Designing a nanobody against a virulence factor domain-containing protein

Covering this site meant solving two chemical problems at once. Its helices, strands and connecting loop mixed exposed aromatic and aliphatic side chains with charged and polar ones, so a binder had to shield the oily groups from water without stranding the others. The target was a virulence factor domain-containing protein, possibly just one domain of it, from a candidate division KSB1 bacterium. All structures and outcomes here were predicted from modelled interfaces, and none was measured.

Target sequence: MAFYQILFWQDIPSQVKAWDDFDEVKIEMPPRFTGRIDQEAQAQGLVETDDYLQQWRWSEIMEREGAPEEVASAIRKELEASAGD

Starting nanobody: QVQLQESGGGLVQAGDSLRLSCTTSGSLSNIPIVGWFRQAPGEEREFGASIFRSGIIGYADSVKGRFTISRDNAKNTVYLQMNSLKAEDTAVYYCAAVYLDTDSPNGVDLYWGQGTQVTVSS

The two are predicted to dock like this:
């Protein structure tokens, strides 16, 4: 059983953090997610650091069966599937 | 502690060029956005240019066409090439960076350099 959180910029996921009593794992989403965040920020005129900064948010803490590495990988894959391309 | 250090400022004549550098203490791969700002005496800090980790760039209208931002990931450095400088470009130039910090309450933090003076005389 591991806890996990997703770091979002607006509604776009950037990283997954998962942990238990023993380990903590942090993994990035594939590079196309970074590209989408940057494109959206530019399109919205959020190119200055203050306004851009305010868009970052953690999800609520959630739980899933497995070790932190397994959970982080599973959540990342689910997020990839939900975003489509 | 994250540190940003600007360099390359100085005194120049109108029409000259200068290249500013912002060197980061950490890898640019962990820095979603770096921006250059400037502040003239008695004025508020003004946005100039920014570059995202993906390479996407934003410019303020006041510098578009004259200033170019770029990055060198191997050197952990972001550059501001300033051409056709005018007296109104006289200011302290600051770099600022948003870092990913998954231990912070918001997952990110903002850091500023100490600034470098650019003076353009006519």
């Amino acid at each position: 059983m591991a806890f996990y959180q997703i770091l979002f910029w607006q509604d776009i996921p950037s990283q997954v953090k998962a942990w238990d009593d023993f380990d903590e794992v942090k993994i990035e989403m594939p590079p196309r997610f970074t590209g989408r965040i940057d494109q959206e920020a530019q399109a919205q005129g959020l190119v200055e650091t203050d306004d851009y900064l305010q868009q970052w948010r953690w999800s609520e803490i959630m739980e899933r069966e497995g070790a932190p590495e397994e959970v982080a990988s599973a959540i990342r894959k689910e997020l990839e599937a939900s975003a489509g391309d | 502690q994250v540190q940003l250090q600007e360099s390359g400022g100085g005194l120049v004549q109108a029409g000259d060029s200068l290249r500013l550098s912002c060197t980061t203490s950490g890898s640019l791969s962990n820095i979603p956005i770096v921006g250059w700002f400037r502040q003239a005496p008695g004025e508020e800090r003004e946005f100039g240019a920014s570059i995202f980790r993906s390479g996407i760039i934003g410019y303020a209208d006041s510098v578009k066409g004259r200033f170019t931002i770029s990055r060198d990931n191997a050197k952990n450095t972001v550059y501001l090439q300033m051409n056709s400088l005018k007296a109104e470009d006289t200011a302290v130039y600051y770099c600022a960076a948003v870092y990913l910090d998954t231990d912070s309450p918001n997952g990110v933090d903002l850091y500023w350099g100490q600034g470098t003076q650019v003076t353009v005389s006519s």

Residues are numbered sequentially along each chain, not by an antibody scheme. Each candidate carried one mutation in the nanobody and was compared with the current lead, initially the starting design.

1. A96G removed the methyl group of Ala96 in CDR3, which only grazed the target's Thr49. The candidate ranked about the same and was not kept. Gly96 remained at the fringe of that threonine, suggesting that the methyl had contributed little.

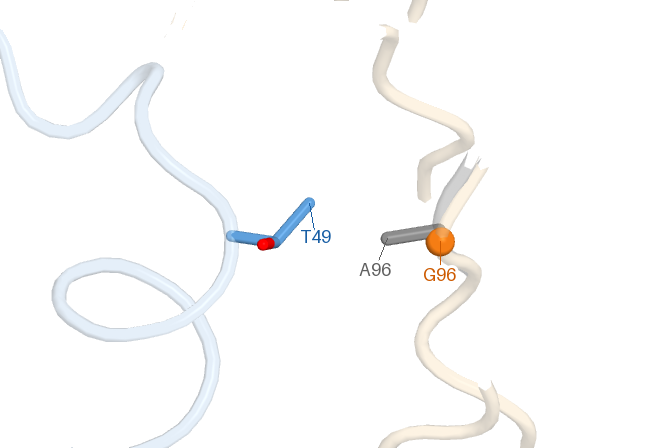
A96G beside the target's Thr49, with the old side chain in gray, the new one in orange and target residues in blue. Throughout, dashed lines are the polar contacts of just the one model drawn; some don't hold up in repeat predictions, and the text doesn't count them.

2. V98R replaced a CDR3 valine that rested against the target's Thr49, Tyr52 and Leu53. The model judged this candidate far less likely to bind. It gave no reliable pose, so new contacts could not be read, but a long, charged side chain probably fitted poorly in this largely nonpolar patch.

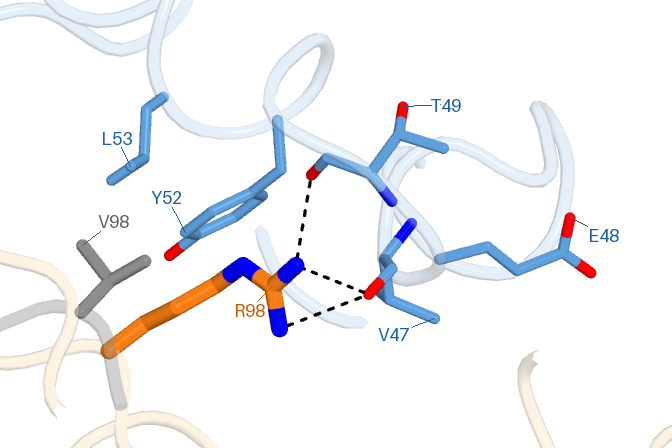
V98R with the target's Val47, Glu48, Thr49, Tyr52 and Leu53.

3. R53N altered CDR2, where Arg53 formed a salt bridge with the target's Glu28 and a hydrogen bond with its Thr34. The mutation was predicted to weaken binding and was dropped. Asn53 merely brushed the target's Asp38, and the binder's Ser104 lost its backbone hydrogen bond to the target's Trp58. Asparagine apparently lacked the reach and charge to replace arginine.

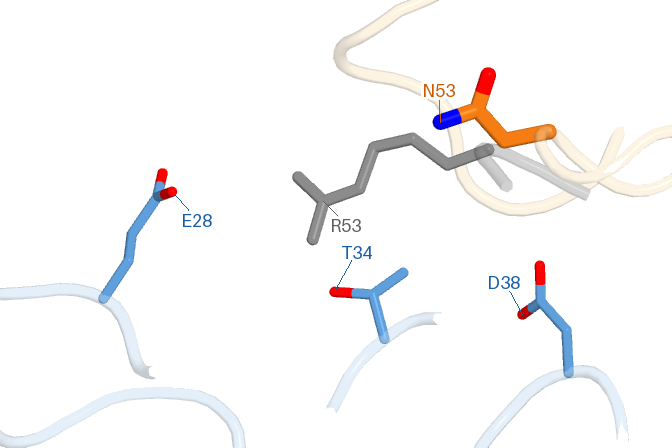
R53N with the target's Glu28, Thr34 and Asp38.

4. S54R changed a CDR2 serine that lay against the target's Asp38 and hydrogen-bonded to it through both backbone and side chain. It ranked far worse. Arg54 bonded instead to the target's Thr34 and Pro31 backbone, while packing on Gly35 and Asp38. Elsewhere, the binder's Arg53 lost its salt bridge, and Ile57 and Ser104 lost backbone hydrogen bonds. Opposite charge evidently could not make up for a small hydroxyl in the right place.

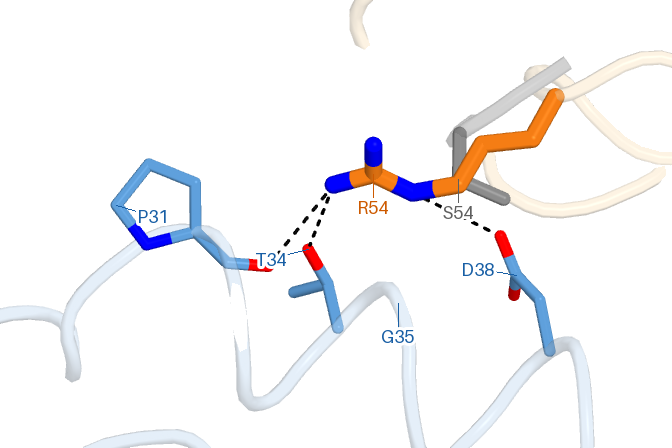
S54R with the target's Pro31, Thr34, Gly35 and Asp38.

5. L100V shortened a CDR3 leucine that leaned on the target's Trp56. Predicted binding was essentially unchanged, and the lead stayed. Val100 only skimmed the target's Leu7, Gln15 and Trp56, and the binder's Ser104 again lost its backbone bond, so neither original contact seemed decisive.

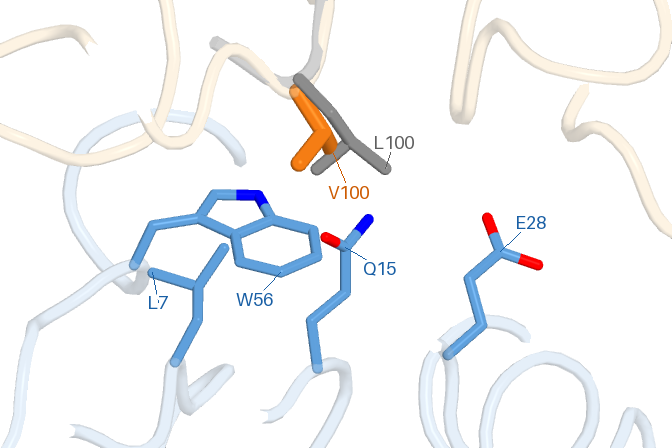
L100V with the target's Leu7, Gln15, Glu28 and Trp56.

6. P32R exchanged the CDR1 proline that sat against the target's Tyr52 and Trp56. This candidate was superior by the score and became the current lead. Arg32 kept both aromatic contacts and added a salt bridge to the target's Glu28, while the binder's Arg53 gained packing on the target's Thr34. Arginine probably suited the spot because its hydrocarbon stem could cover the rings while its tip reached an acid.

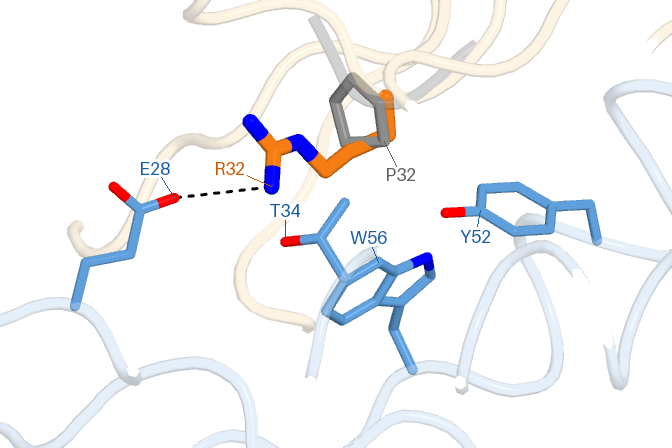
P32R with the target's Glu28, Thr34, Tyr52 and Trp56.

7. I57T modified a CDR2 residue whose backbone hydrogen-bonded to the target's Gln42. The candidate was neither more nor less likely to bind, by the model, and was set aside. Thr57 made the same bond, as expected for a contact that did not use the side chain.

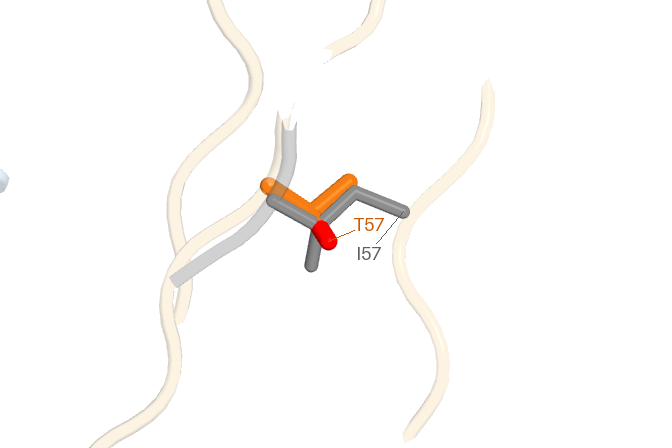
I57T, with no target residue near enough to be drawn.

8. S54D put a carboxylate in place of the serine hydroxyl that bonded to the target's Asp38. It was predicted to destabilize the complex greatly. Asp54 retained the backbone bond and packing but lost the side-chain bond, and the binder's Arg53 stopped packing on the target's Thr34. Two negative charges now sat close together, probably adding repulsion to the loss of the hydroxyl.

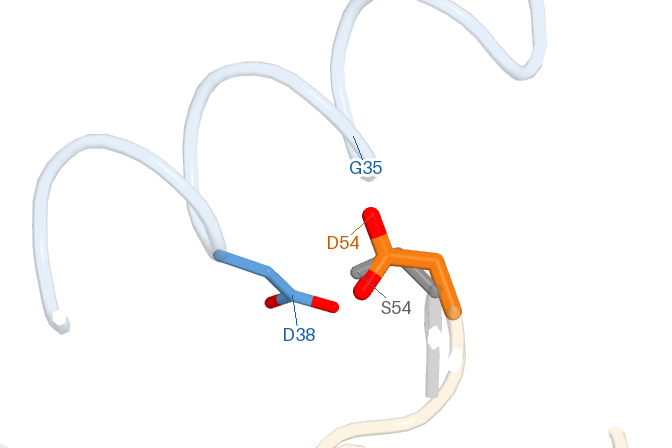
S54D with the target's Gly35 and Asp38.

9. F52V removed the CDR2 aromatic ring that contacted the target's Asp38, Ala41, Val47 and Tyr52. The result was far inferior by the score, with no trustworthy pose. Valine, though also hydrophobic, was presumably too small to span the surface the ring had covered.

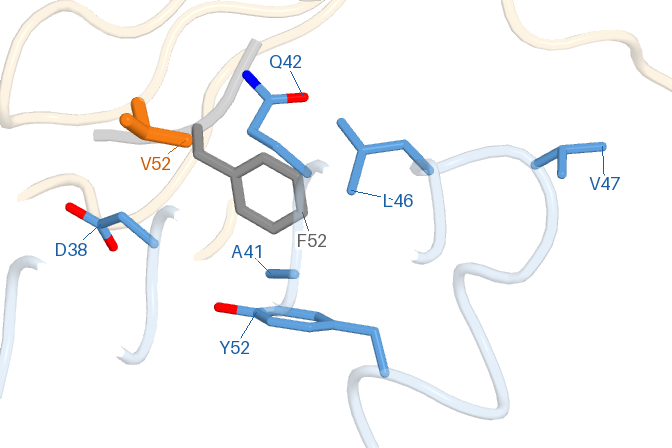
F52V with the target's Asp38, Ala41, Gln42, Leu46, Val47 and Tyr52.

10. G107F added a ring to CDR3, where Gly107 hardly reached the target's Leu7 and Trp58. The ranking held about level, leaving the lead in place. Phe107 packed on the target's Leu7, Trp56 and Trp58, and the binder's Phe52 traded the target's Tyr52 for Gln42. However, the binder's Arg32 lost its salt bridge and its Phe37 left the target's Thr49. Gains and losses may have cancelled.

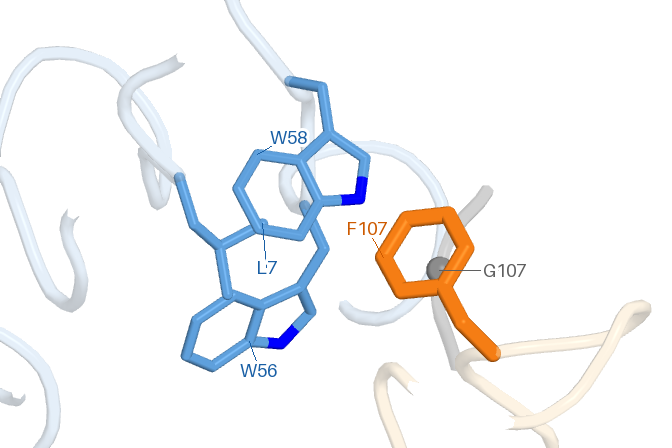
G107F near the target's Leu7, Trp56 and Trp58, with the old binder laid onto the new pose.

11. S54N substituted a neutral amide for the serine that bonded twice to the target's Asp38. A large weakening of binding was predicted, and the model could not place the binder confidently. Because asparagine is uncharged, repulsion alone could not explain this position's sensitivity; size and hydrogen-bond geometry probably mattered too.

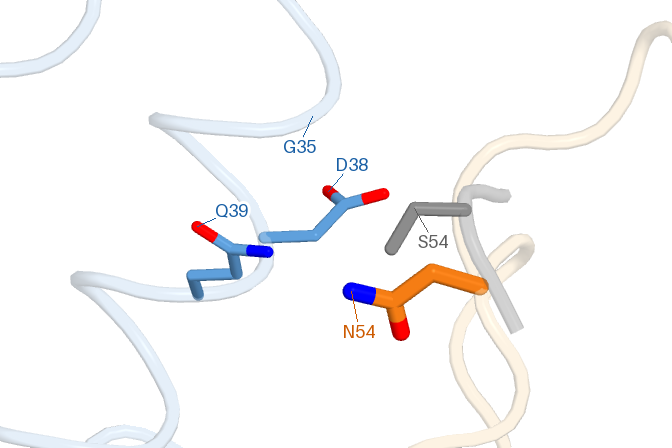
S54N with the target's Gly35, Asp38 and Gln39.

12. N106R lengthened a CDR3 residue that had only glancing contact with the target's Leu7, Trp56, Arg57 and Trp58. The mutation was predicted to stabilize the complex, and this candidate took over as the current lead. Arg106 packed on the target's Leu53, Gln54 and Trp56 and hydrogen-bonded to the backbones of the latter two. Its reach to those carbonyls probably outweighed the lost contact between the binder's Phe47 and the target's Glu48.

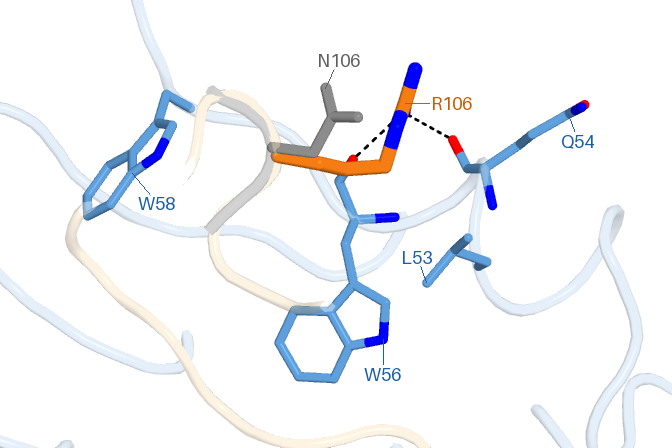
N106R with the target's Leu53, Gln54, Trp56 and Trp58.

13. R106S swapped that arginine, with its packing and its bonds to the target's Gln54 and Trp56 backbones, for serine. The candidate ranked worse, so Arg106 stayed. Ser106 scarcely met the target's Leu7, Trp56 and Trp58. The binder's Phe47, Ser50 and Phe52 regained contacts with the target's Val47–Glu48 loop, but these apparently could not compensate. Like asparagine, serine seemed too short.

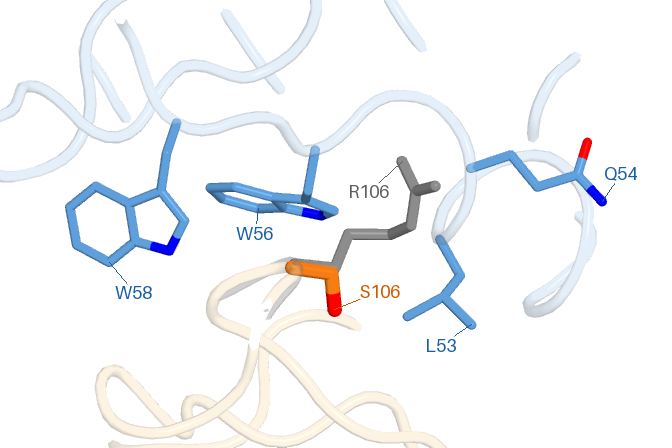
R106S with the target's Leu53, Gln54, Trp56 and Trp58.

14. I33K introduced a charge in CDR1, where Ile33 packed against the target's Tyr52. By the score it was about equal to the current lead, and it was not adopted. Lys33 kept that contact, packed on the target's Val47 and bonded to its backbone. The binder's Ile57 lost its bond to the target's Gln42, perhaps offsetting the gain.

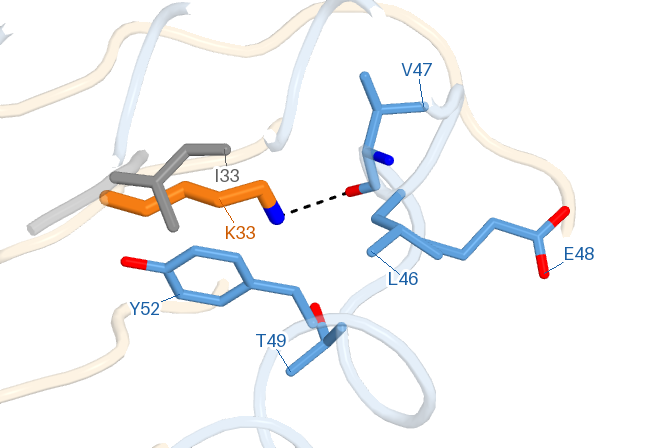
I33K with the target's Leu46, Val47, Glu48, Thr49 and Tyr52.

15. G58S gave a side chain to a CDR2 glycine at the edge of the target's Gln42. The model found the candidate more likely to bind, making it the current lead. Ser58 hydrogen-bonded to Gln42 and packed on the target's Val47, while the binder's Phe47, Ser50 and Phe52 recovered contacts with the Val47–Glu48 loop. The small polar group probably filled a gap and helped seat CDR2.

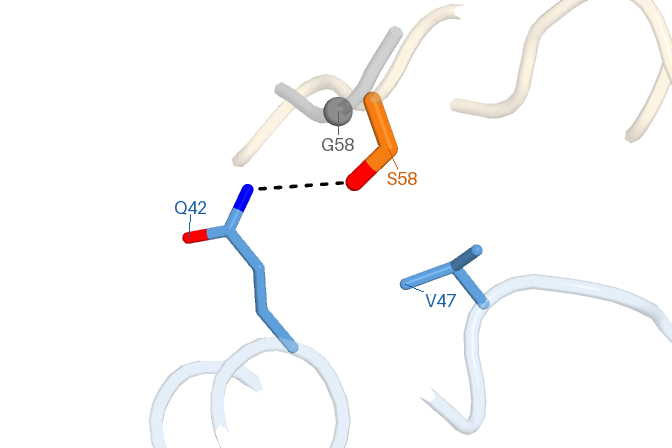
G58S with the target's Gln42 and Val47.

16. S54T added a methyl group to the serine paired with the target's Asp38. No real change in stability was predicted, and serine was retained. Thr54 preserved both hydrogen bonds and also packed on the target's Thr34, although the binder's Ser58 lost its bond to the target's Gln42. Unlike arginine, aspartate and asparagine, threonine offered a hydroxyl in the same place, which likely explained the tolerance.

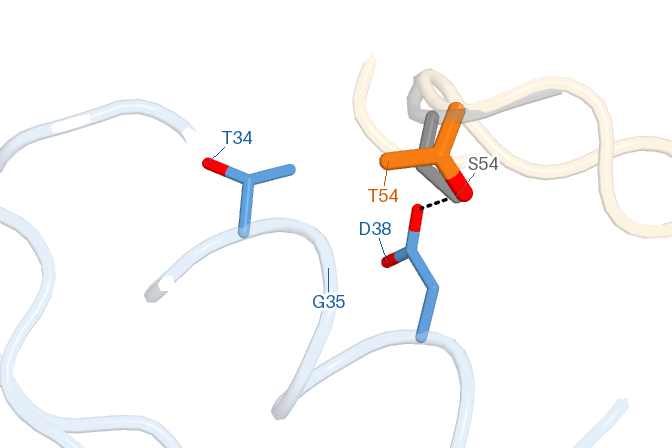
S54T with the target's Thr34, Gly35 and Asp38.

17. I57T was tried again on the updated lead, where the Ile57 backbone bonded to the target's Gln42. It ranked about the same and was not carried forward. The bond survived, again suggesting that this side chain mattered little.

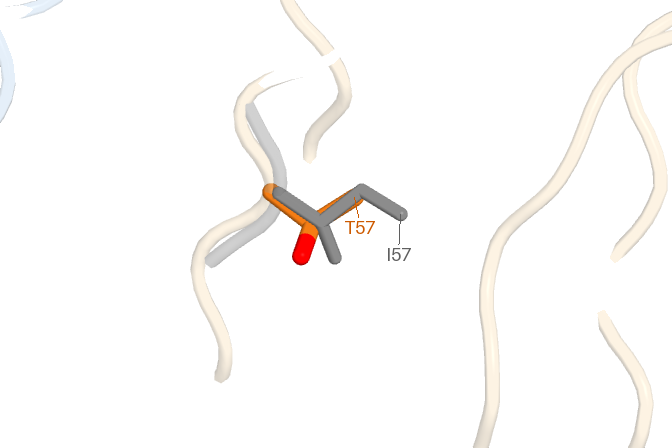
I57T in the updated lead, with no target residue within drawing distance.

The best design overall was candidate 15, which combined P32R, N106R and G58S. It ranked far better than the starting nanobody, and its interface was predicted with confidence.

Final nanobody: QVQLQESGGGLVQAGDSLRLSCTTSGSLSNIRIVGWFRQAPGEEREFGASIFRSGIISYADSVKGRFTISRDNAKNTVYLQMNSLKAEDTAVYYCAAVYLDTDSPRGVDLYWGQGTQVTVSS

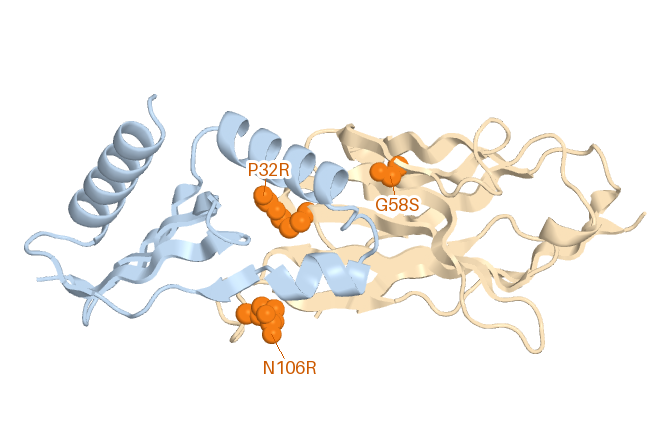
The whole final complex, with the target in pale blue, the binder in pale orange and side chains that differ from the start as orange spheres.

The predictions favored a hydrophobic center, with a large ring at binder position 52 against the target's Ala41, Val47 and Tyr52, and a compact nonpolar residue at 98 against its Thr49, Tyr52 and Leu53. Around that center, they favored arginines at binder positions 32 and 53 for the target's Glu28, and another at 106 for its Gln54 and Trp56 backbones. Small hydroxyl side chains were preferred at binder position 54, where serine or threonine engaged the target's Asp38, and at 58, where serine reached its Gln42.

Binder positions 33, 57, 96, 100 and 107 accepted the substitutions tried without predicted benefit, even when contacts were added. The changes to avoid, by the model, were shrinking the ring at 52, placing a long charged residue at 98, shortening the arginines at 53 or 106, and giving up the small hydroxyl at 54, even for a charge opposite to the target's.